# A nanobody interface with a DUF6504 domain-containing protein

The starting design was a nanobody (VHH) that lay against the strands and loops of a DUF6504 domain-containing protein from an Armatimonadota bacterium, using its framework as well as its CDR loops. All structures and binding effects described here were predicted by computation, and none was measured in an experiment.

Target sequence: MIDRGIQVILNSRHSPVAFEWQGRMRRVKEVQECWRLAGAWWDGAGERTFFRVLTTHGGIYELCFDHAKSAWTLSRVTD

Starting nanobody: QVQLVESGGGLVQAGGSLRLSCAASGIDFKNYPMGWYRQAPGKERELVAGILSAGGLRYYADSVKGRFTISRDNAKNTVYLQMNSLKPEDTAVYYCAASRHRYPGELYWGQGTQVTVSS

Folding the sequences together gives this model.
């Protein structure tokens, strides 16, 4: 489980097409899944939107957008 | 108030070059990724190139790789798109955009600049 801030480039439909990881730009070949988890209101957690993406080099990454923090993080890497 | 103003569009023959500029104000420009997008008549607006805040990492759509170069000057709050070897299929309105807001879908757009490439 990784929770590191990243920068993400979006298409006009606001879906990820590229992101930075380990000093390199990773290109998204395919968004395999997109899902949302509601935050637990009693502890201040906000809604989060997740994207499972396949990169052009074959790695699978889970990108998370935290709506309360307006921030992207990398939550998982499966190479 | 966020304001993005594109310039540098025009009519050019195939094989020619143009340089687009986008001046930004009302945002903390140096801390945001910037993108160039284009929309041809009857088509969906598409991402052409993107550049991260530090300016070292760039993204290009496959259709423009090797022909277009995105760059930024954070001291001038400006992002550029150098377009070389232009083709008629590059004809579109070109928009710059910044992602500033809480949601992934809230891009701020300029008004666009027309690029027309004649054969």
């Amino acid at each position: 489980m990784i929770d590191r801030g990243i920068q993400v480039i979006l298409n006009s439909r606001h879906s990820p097409v590229a992101f930075e990881w380990q000093g390199r730009m990773r290109r998204v070949k395919e968004v395999q899944e997109c899902w949302r988890l509601a935050g637990a209101w009693w502890d201040g957690a906000g809604e989060r939107t997740f994207f499972r993406v396949l990169t052009t080099h074959g790695g699978i990454y889970e990108l998370c957008f935290d709506h309360a923090k307006s921030a992207w993080t990398l939550s998982r890497v499966t190479d | 108030q966020v304001q993005l103003v594109e310039s540098g569009g025009g009519l050019v023959q195939a094989g020619g070059s143009l340089r687009l500029s986008c001046a930004a104000s009302g945002i903390d420009f140096k801390n945001y990724p910037m993108g160039w997008y284009r929309q041809a008549p009857g088509k969906e607006r598409e991402l052409v190139a993107g550049i991260l805040s530090a300016g070292g990492l760039r993204y290009y759509a496959d259709s423009v790789k090797g022909r277009f170069t995105i760059s930024r000057d954070n001291a001038k709050n400006t992002v550029y798109l150098q377009m070389n070897s232009l083709k008629p299929e590059d004809t579109a309105v070109y928009y710059c955009a910044a992602s500033r807001h809480r949601y992934p879908g809230e891009l701020y757009w300029g008004q666009g600049t027309q690029v027309t490439v004649s054969s």

Residues are numbered sequentially along each chain, not by an antibody scheme. In the binder's CDR2, Leu52 rested on target Gln7, Ile9, Glu20 and Met25, Ser53 hydrogen-bonded to target Gln7, Leu57 lay against target Glu20 and Arg24, and Tyr59 covered target Val17, Ala18 and Arg27. Pro33 of CDR1 also met target Gln7. In CDR3, Tyr103 touched target His67 and Leu107 touched target His14.

From the framework, Tyr37 hydrogen-bonded to the backbone of target Leu10, Leu47 covered target Ile9 and Val17, and Arg45 and Trp109 met target Ser12. Binder Glu44 and Asp62 formed salt bridges with target Arg13 and Arg27, respectively.

Each step mutated the parent sequence, meaning the best-ranked binder up to that point.

## CDR2 and the neighbouring loops

Step 1, Ser53Pro, ranked lower than the starting design. The serine had made both backbone and side-chain hydrogen bonds to target Gln7, and the variant could not be placed with confidence. Proline has neither a hydroxyl nor a backbone NH, so it probably could not maintain that pairing.

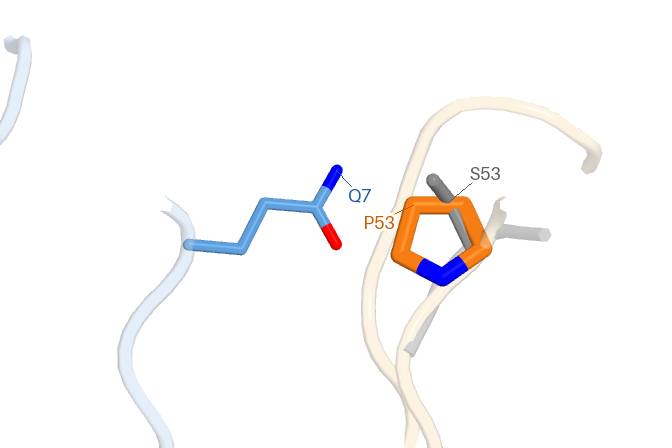
Ser53Pro overlaid on the parent's pose beside target Gln7, with the old side chain in gray, the new one in orange and the target in blue. Here and below, any dashes link polar atoms that lie close in one sampled model; the text goes by what most predictions agree on, which may be fewer bonds.

For Tyr59Pro+Arg102Thr in step 2, the predicted effect was strongly negative, and no reliable pose emerged. Binder Tyr59 had covered target Val17, Ala18 and Arg27, whereas Arg102 only grazed target Phe65 and His67. Exchanging a broad ring for a backbone-restricting proline seemed the likelier cause, although the mutations were not separated.

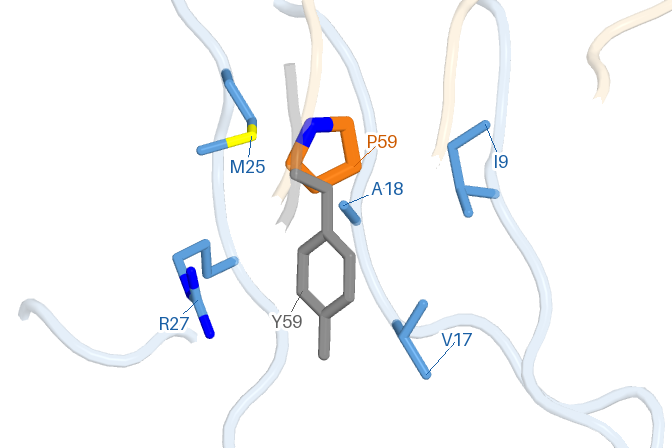
Tyr59Pro with target Val17, Ala18 and Arg27.

Step 3 introduced Arg58Gly+Gly105Phe, which was expected to hurt. Binder Arg58 had only brushed target Met25, and Gly105 had no consistent partner. With the variant's placement uncertain, the contacts did not explain the loss.

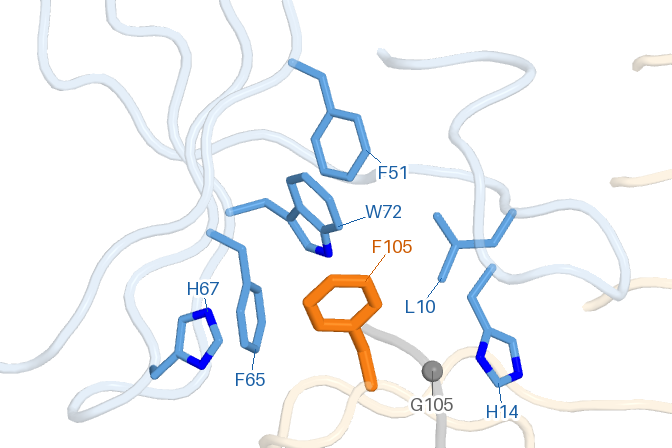
Gly105Phe with target Leu10, His14, Phe65 and Trp72.

Leu52Tyr+Tyr59Trp ranked lower in step 4 and gave no dependable pose. Both original residues had sat against the target's strands, Leu52 around target Ile9 and Met25 and Tyr59 around target Val17. Larger rings may have been hard to fit where the surfaces already met.

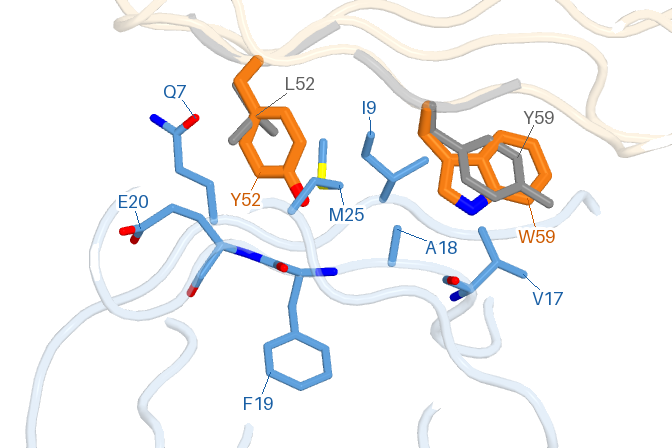
Leu52Tyr+Tyr59Trp overlaid on the parent's pose, with target Ile9, Val17, Glu20 and Met25.

In step 5, Gly50Leu+Leu52Val ranked far lower, with no well-defined complex. Binder Gly50 had been just in reach of target Ile9. A leucine there may have crowded the interface, while the shorter valine may have fallen short of the surface that Leu52 covered.

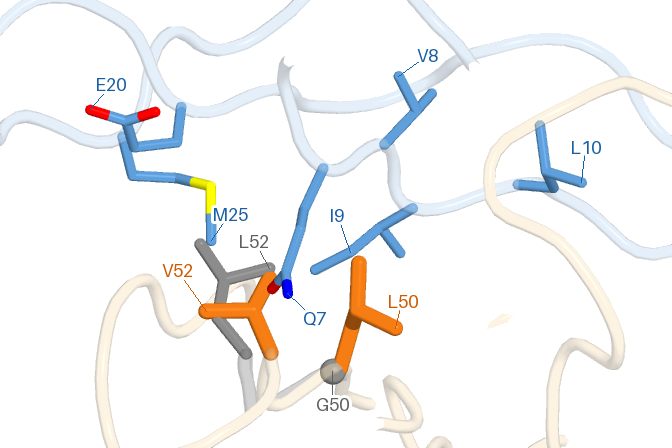
Gly50Leu+Leu52Val superposed on the parent's pose, with target Gln7, Ile9, Glu20 and Met25.

Pro33Ile+Leu52Ala+Tyr103Phe, step 6, was expected to hurt badly. The parent's residues had met target Gln7, the patch around target Ile9, and target His67, respectively, and their replacements could not be located reliably. Alanine would remove most of the leucine's nonpolar surface, a plausible cause that could not be told apart from the other changes.

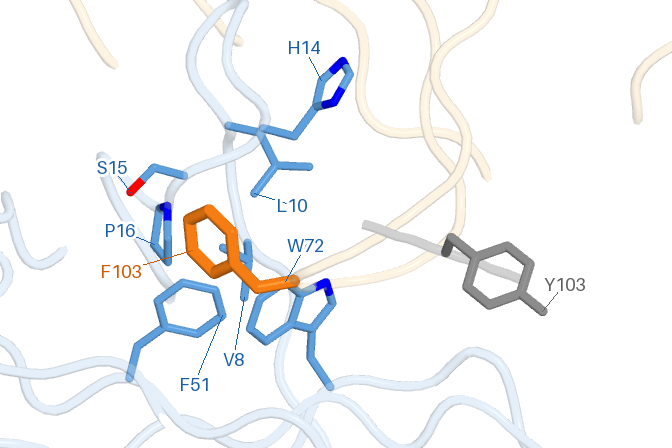
Tyr103Phe with the variant laid onto the parent's pose, showing target Leu10, His14, Phe51 and Trp72.

Step 7 tested Gly50Asp alone, and the predicted effect was strongly negative. No trustworthy pose was obtained, but the glycine's position next to target Ile9 suggested a reason: aspartate would add bulk in a tight space and bury a charge against a hydrocarbon side chain.

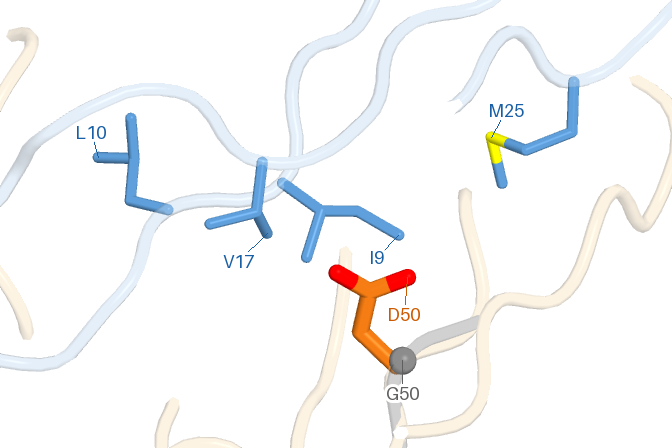
Gly50Asp overlaid on the parent's pose near target Ile9, Leu10, Val17 and Met25.

Pro33Gly+Tyr59His ranked lower in step 8, leaving the starting design as the parent sequence. The variant's binding mode was unresolved. Glycine may have loosened CDR1 beside target Gln7, and the smaller, more polar histidine may have covered target Val17 and Ala18 less well than tyrosine.

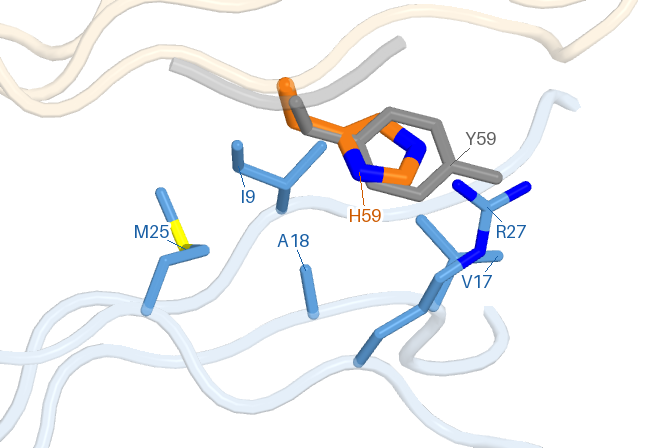
Tyr59His beside target Val17, Ala18 and Arg27.

## CDR3 and CDR1 along target Gln7 to His14

Step 9, Leu107Phe, ranked higher and became the parent sequence. The leucine had touched target His14; the phenylalanine kept that contact and also reached target Leu10. Elsewhere, binder Pro104 settled against target His67. In this version of CDR3, the larger ring probably helped by covering more nonpolar surface.

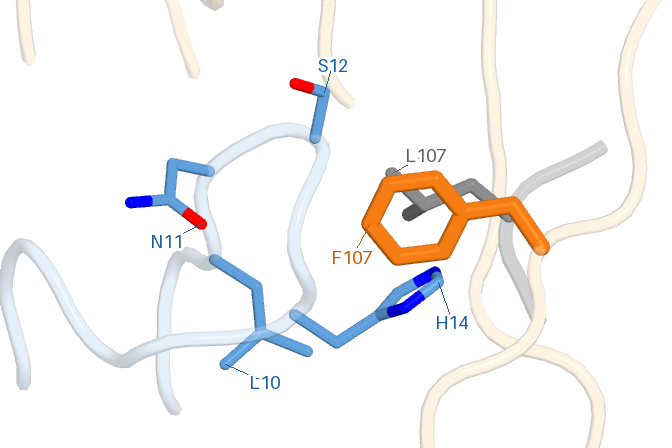
Leu107Phe with target Leu10, Asn11, Ser12 and His14.

The predicted effect of Pro33Ala+Arg100Leu in step 10 was negative, and the pair was dropped. Binder Pro33 had rested on target Gln7, while Arg100 made only glancing contact with target Ser70. Losing proline's rigidity may have mattered, but there was no confident structure to support that reading.

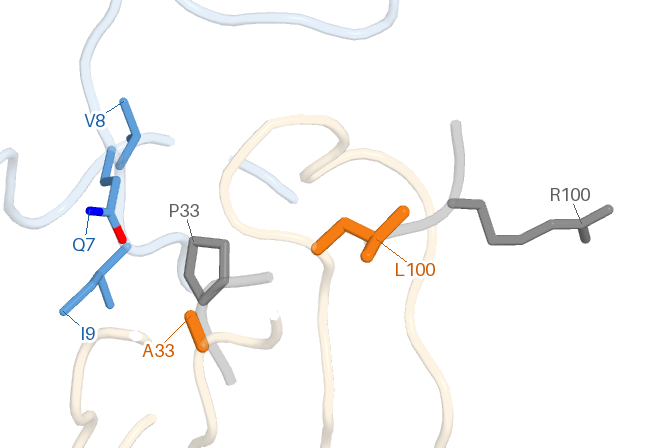
Pro33Ala+Arg100Leu with target Gln7, Val8 and Ile9.

In step 11, His101Tyr+Gly105Ile was expected to help and was carried forward. Binder His101 had simply leaned on target Ser70. The tyrosine hydrogen-bonded to the backbone of target Val8, bonded through its own backbone to target Ser70, and lay against target Trp72. Binder Ile105 kept the glycine's backbone hydrogen bond to target His14 and added packing against target His14 and Phe65.

Binder Tyr103 also gained a hydrogen bond and packing with target Arg36, while Pro33 eased away from target Gln7 and Pro104 from target His67. Both new side chains reached aromatic target residues, so added hydrophobic burial was a likely reason for their joint gain.

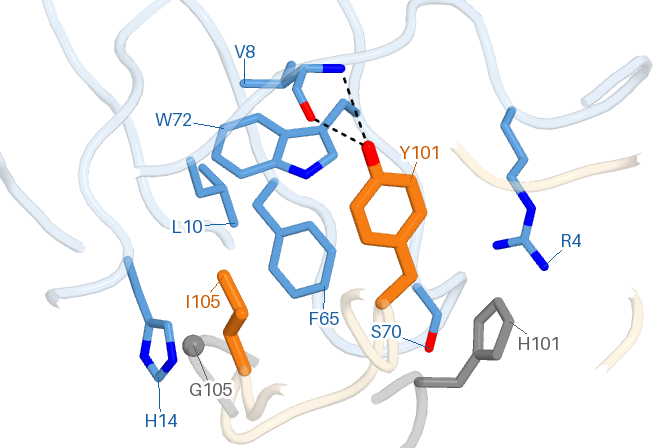
His101Tyr+Gly105Ile among target Val8, His14, Phe65, Ser70 and Trp72.

Pro33Ile on its own ranked lower in step 12 and was not kept. The proline now only skimmed target Gln7, Val8 and Ile9, whereas isoleucine pressed against that glutamine. Binder Tyr59 gained contact with target Ile9, and Phe107 lost contact with target Asn11. These shifts gave no clear explanation; proline may have mattered more for the shape of CDR1 than for what it touched.

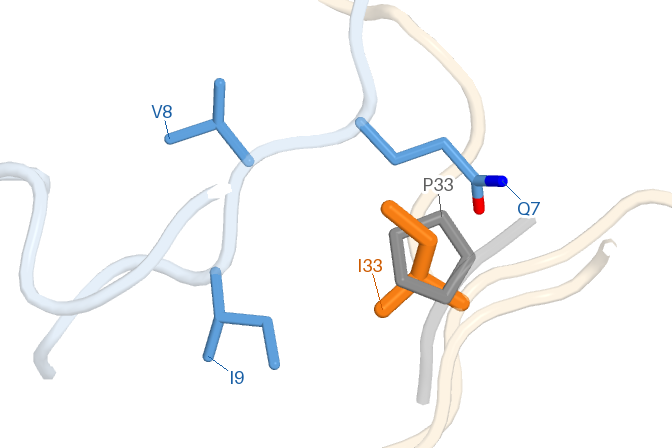
Pro33Ile next to target Gln7, Val8 and Ile9.

## CDR2 and CDR3 across the target's strands

Step 13, Gly50Phe+Leu57Trp, ranked far below the parent sequence and yielded no credible pose. Binder Leu57 had lain across target Glu20, Arg24 and Met25, and Gly50 had sat close to target Ile9. Either large ring could have interfered, but the result matched the earlier suggestion that position 50 had little room for a side chain.

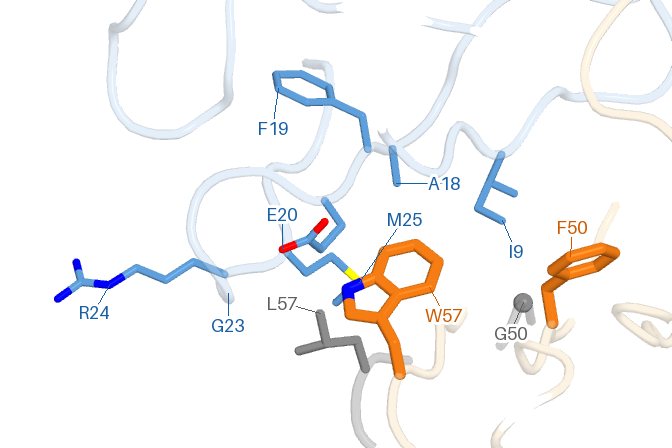
Gly50Phe+Leu57Trp with target Ile9, Glu20, Arg24 and Met25.

Gly55Ser+Ser99Tyr had a positive predicted effect in step 14, and both mutations joined the parent sequence. Binder Ser99 had hardly reached target Leu10, but tyrosine packed against target Ile9 and Leu10 and hydrogen-bonded to the latter's backbone. Binder Ser55 brushed target Glu20, where glycine had had no steady partner. In addition, binder Tyr59 reached target Ile9 and Tyr103 reached target Phe65. Tyrosine suits a strand that offers both nonpolar side chains and a free backbone group, so it was probably the larger contributor, though it was not tested alone.

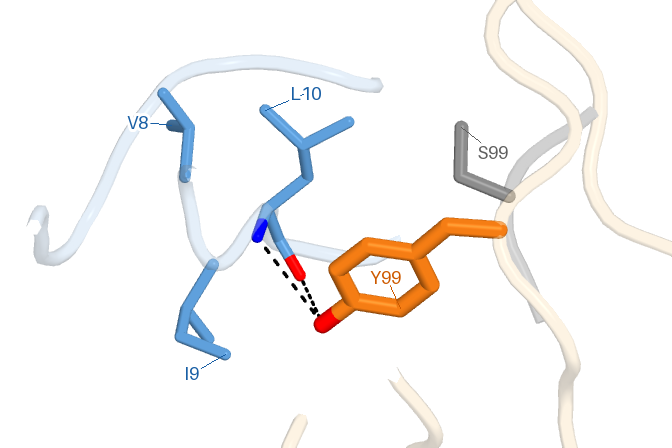
Ser99Tyr beside target Val8, Ile9 and Leu10.

Step 15 combined Leu57Phe+Ile105Thr and was expected to hurt considerably. Binder Phe57 retained the leucine's contacts and added target Gly23. Binder Thr105 kept the backbone bond to target His14 and contact with target Leu10, but lost the isoleucine's packing against target His14 and Phe65. Binder Leu47 also parted from target Val17, while Tyr101 gained target Phe65. A smaller, polar residue in a hydrophobic site was a plausible cause, although a cost from the ring at position 57 could not be excluded.

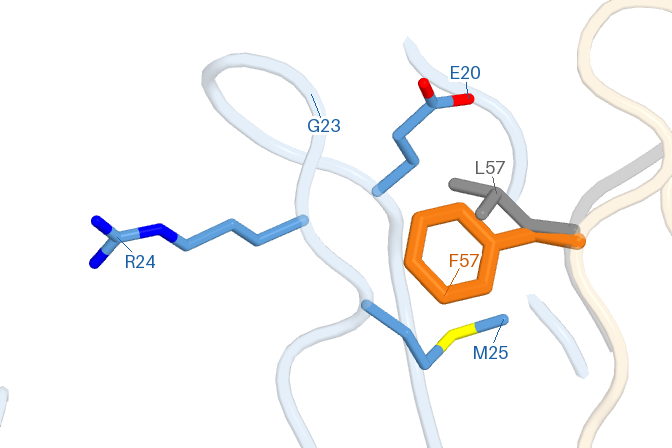
Leu57Phe with target Glu20, Gly23, Arg24 and Met25.

With Ile51Val+Leu57Pro+Tyr103His, step 16 ranked far lower, and the variant could not be positioned with confidence. Binder Ile51 had scarcely met target Ile9, but Leu57 had covered target Glu20, Arg24 and Met25, and Tyr103 had engaged target Arg36, Phe65 and His67. Proline may have distorted CDR2, and histidine may have lacked the tyrosine's reach.

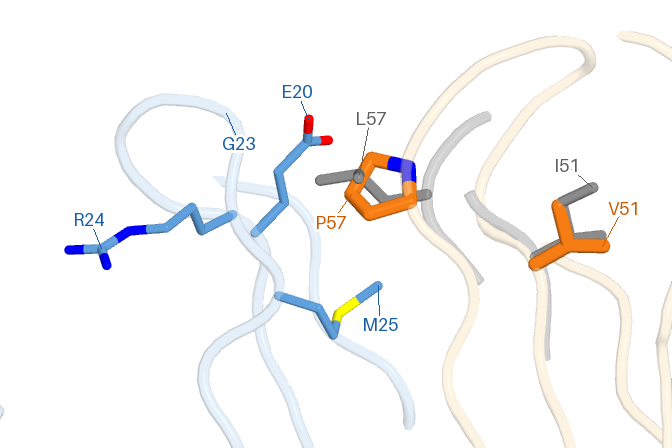
Ile51Val+Leu57Pro with target Glu20, Gly23, Arg24 and Met25.

Arg58Thr+Pro104Gly+Phe107Leu ranked higher in step 17 and became the parent sequence. Like the arginine before it, binder Thr58 only grazed target Met25. Binder Gly104 came lightly against target Phe65 and His67, where proline had made no lasting contact. Restoring Leu107 undid step 9, keeping contact with target His14 but giving up target Leu10.

Binder Tyr101 now packed against target Leu10 and Phe65 and lost its bond to target Val8. Binder Arg45 gained packing with target Ser12, and Tyr103 let go of target Arg36. A more flexible CDR3 may have allowed Tyr101 to cover surface that Phe107 had covered before, which would explain why the phenylalanine was useful earlier and dispensable here.

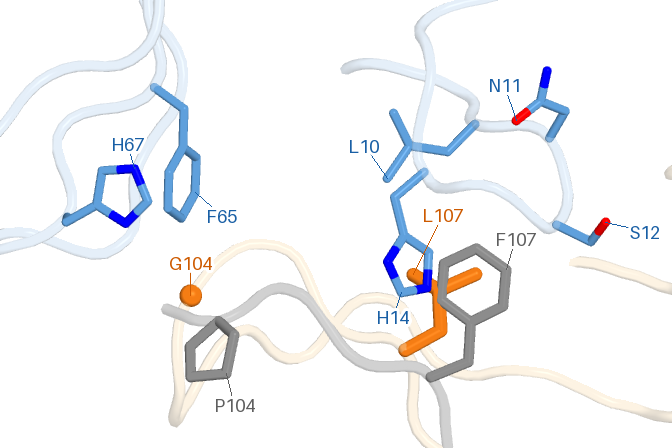
Pro104Gly+Phe107Leu with target Leu10, His14, Phe65 and His67.

In step 18, the predicted effect of Tyr101Gly+Gly104Met+Glu106Tyr was strongly negative. Binder Gly101 preserved the backbone bond to target Ser70 but lost the ring's packing against target Leu10, Phe65, Ser70 and Trp72, along with a hydrogen bond to that tryptophan. Binder Met104 found no stable partner, and Tyr106 made less contact with target His14 than the glutamate had. Binder Tyr59 also lost target Ile9, and Ile105 lost target Phe51. Emptying the space held by Tyr101 was the most evident, though not isolated, explanation.

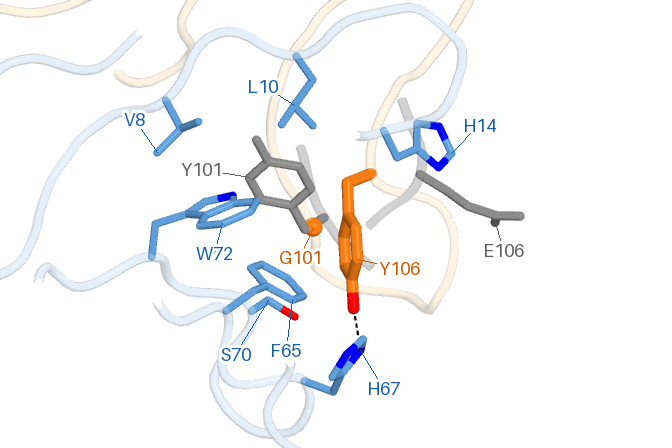
Tyr101Gly+Glu106Tyr with target Leu10, His14, Phe65, Ser70 and Trp72.

Leu57Asn, step 19, ranked about level with the parent sequence, which was retained. The leucine's packing against target Glu20, Arg24 and Met25 gave way to hydrogen bonds with target Glu20 and the backbone of target Gly23. This partly polar patch apparently accepted either kind of interaction.

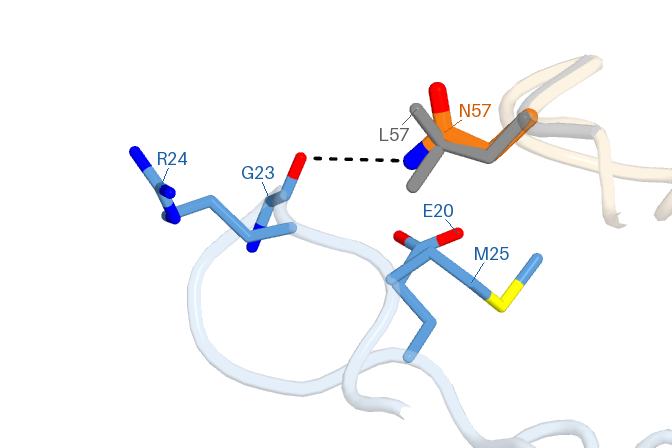
Leu57Asn beside target Glu20, Gly23, Arg24 and Met25.

## The whole interface

The best design was the one from step 17. It ranked far higher than the start, had a confidently predicted interface, and carried Gly55Ser+Arg58Thr+Ser99Tyr+His101Tyr+Pro104Gly+Gly105Ile.

Final nanobody: QVQLVESGGGLVQAGGSLRLSCAASGIDFKNYPMGWYRQAPGKERELVAGILSASGLTYYADSVKGRFTISRDNAKNTVYLQMNSLKPEDTAVYYCAAYRYRYGIELYWGQGTQVTVSS

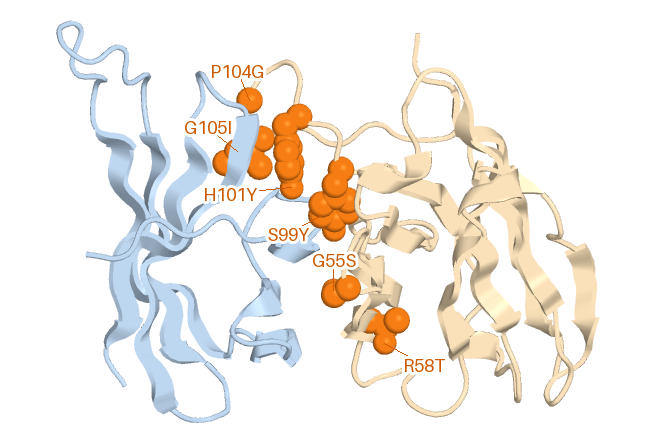
The final complex, with the target in pale blue, the binder in pale orange and the side chains that differ from the start as orange spheres.

Against this target, the predictions favored a CDR3 with substantial hydrophobic side chains. Tyrosines supplied both packing and hydrogen bonds, at binder position 99 against target Ile9 and Leu10 and at 101 against target Leu10, Phe65, Ser70 and Trp72. Isoleucine at 105 met target His14, Phe51, Phe65 and Trp72, with binder Glu106 and Leu107 also beside that histidine. The gains at 99, 101 and 105 came in combinations, so their individual shares remained inferred.

The predictions also favored keeping the original core of CDR1 and CDR2: proline at 33, glycine at 50, a medium-sized aliphatic leucine at 52, a hydrogen-bonding serine at 53 and an aromatic tyrosine at 59. Position 57 accepted leucine or asparagine. The framework contacts of Tyr37, Glu44, Arg45, Leu47, Tyr60 and Asp62 were present in the final complex but were never tested by mutation.

The clearest binder changes to avoid, each disfavored on its own, were aspartate at 50, proline at 53 and isoleucine at 33. Combined mutations also argued against bulk at 50, resizing 52 or 59, proline at 57 or 59, large rings at 57, and trimming the hydrophobic side chains at 101 and 105.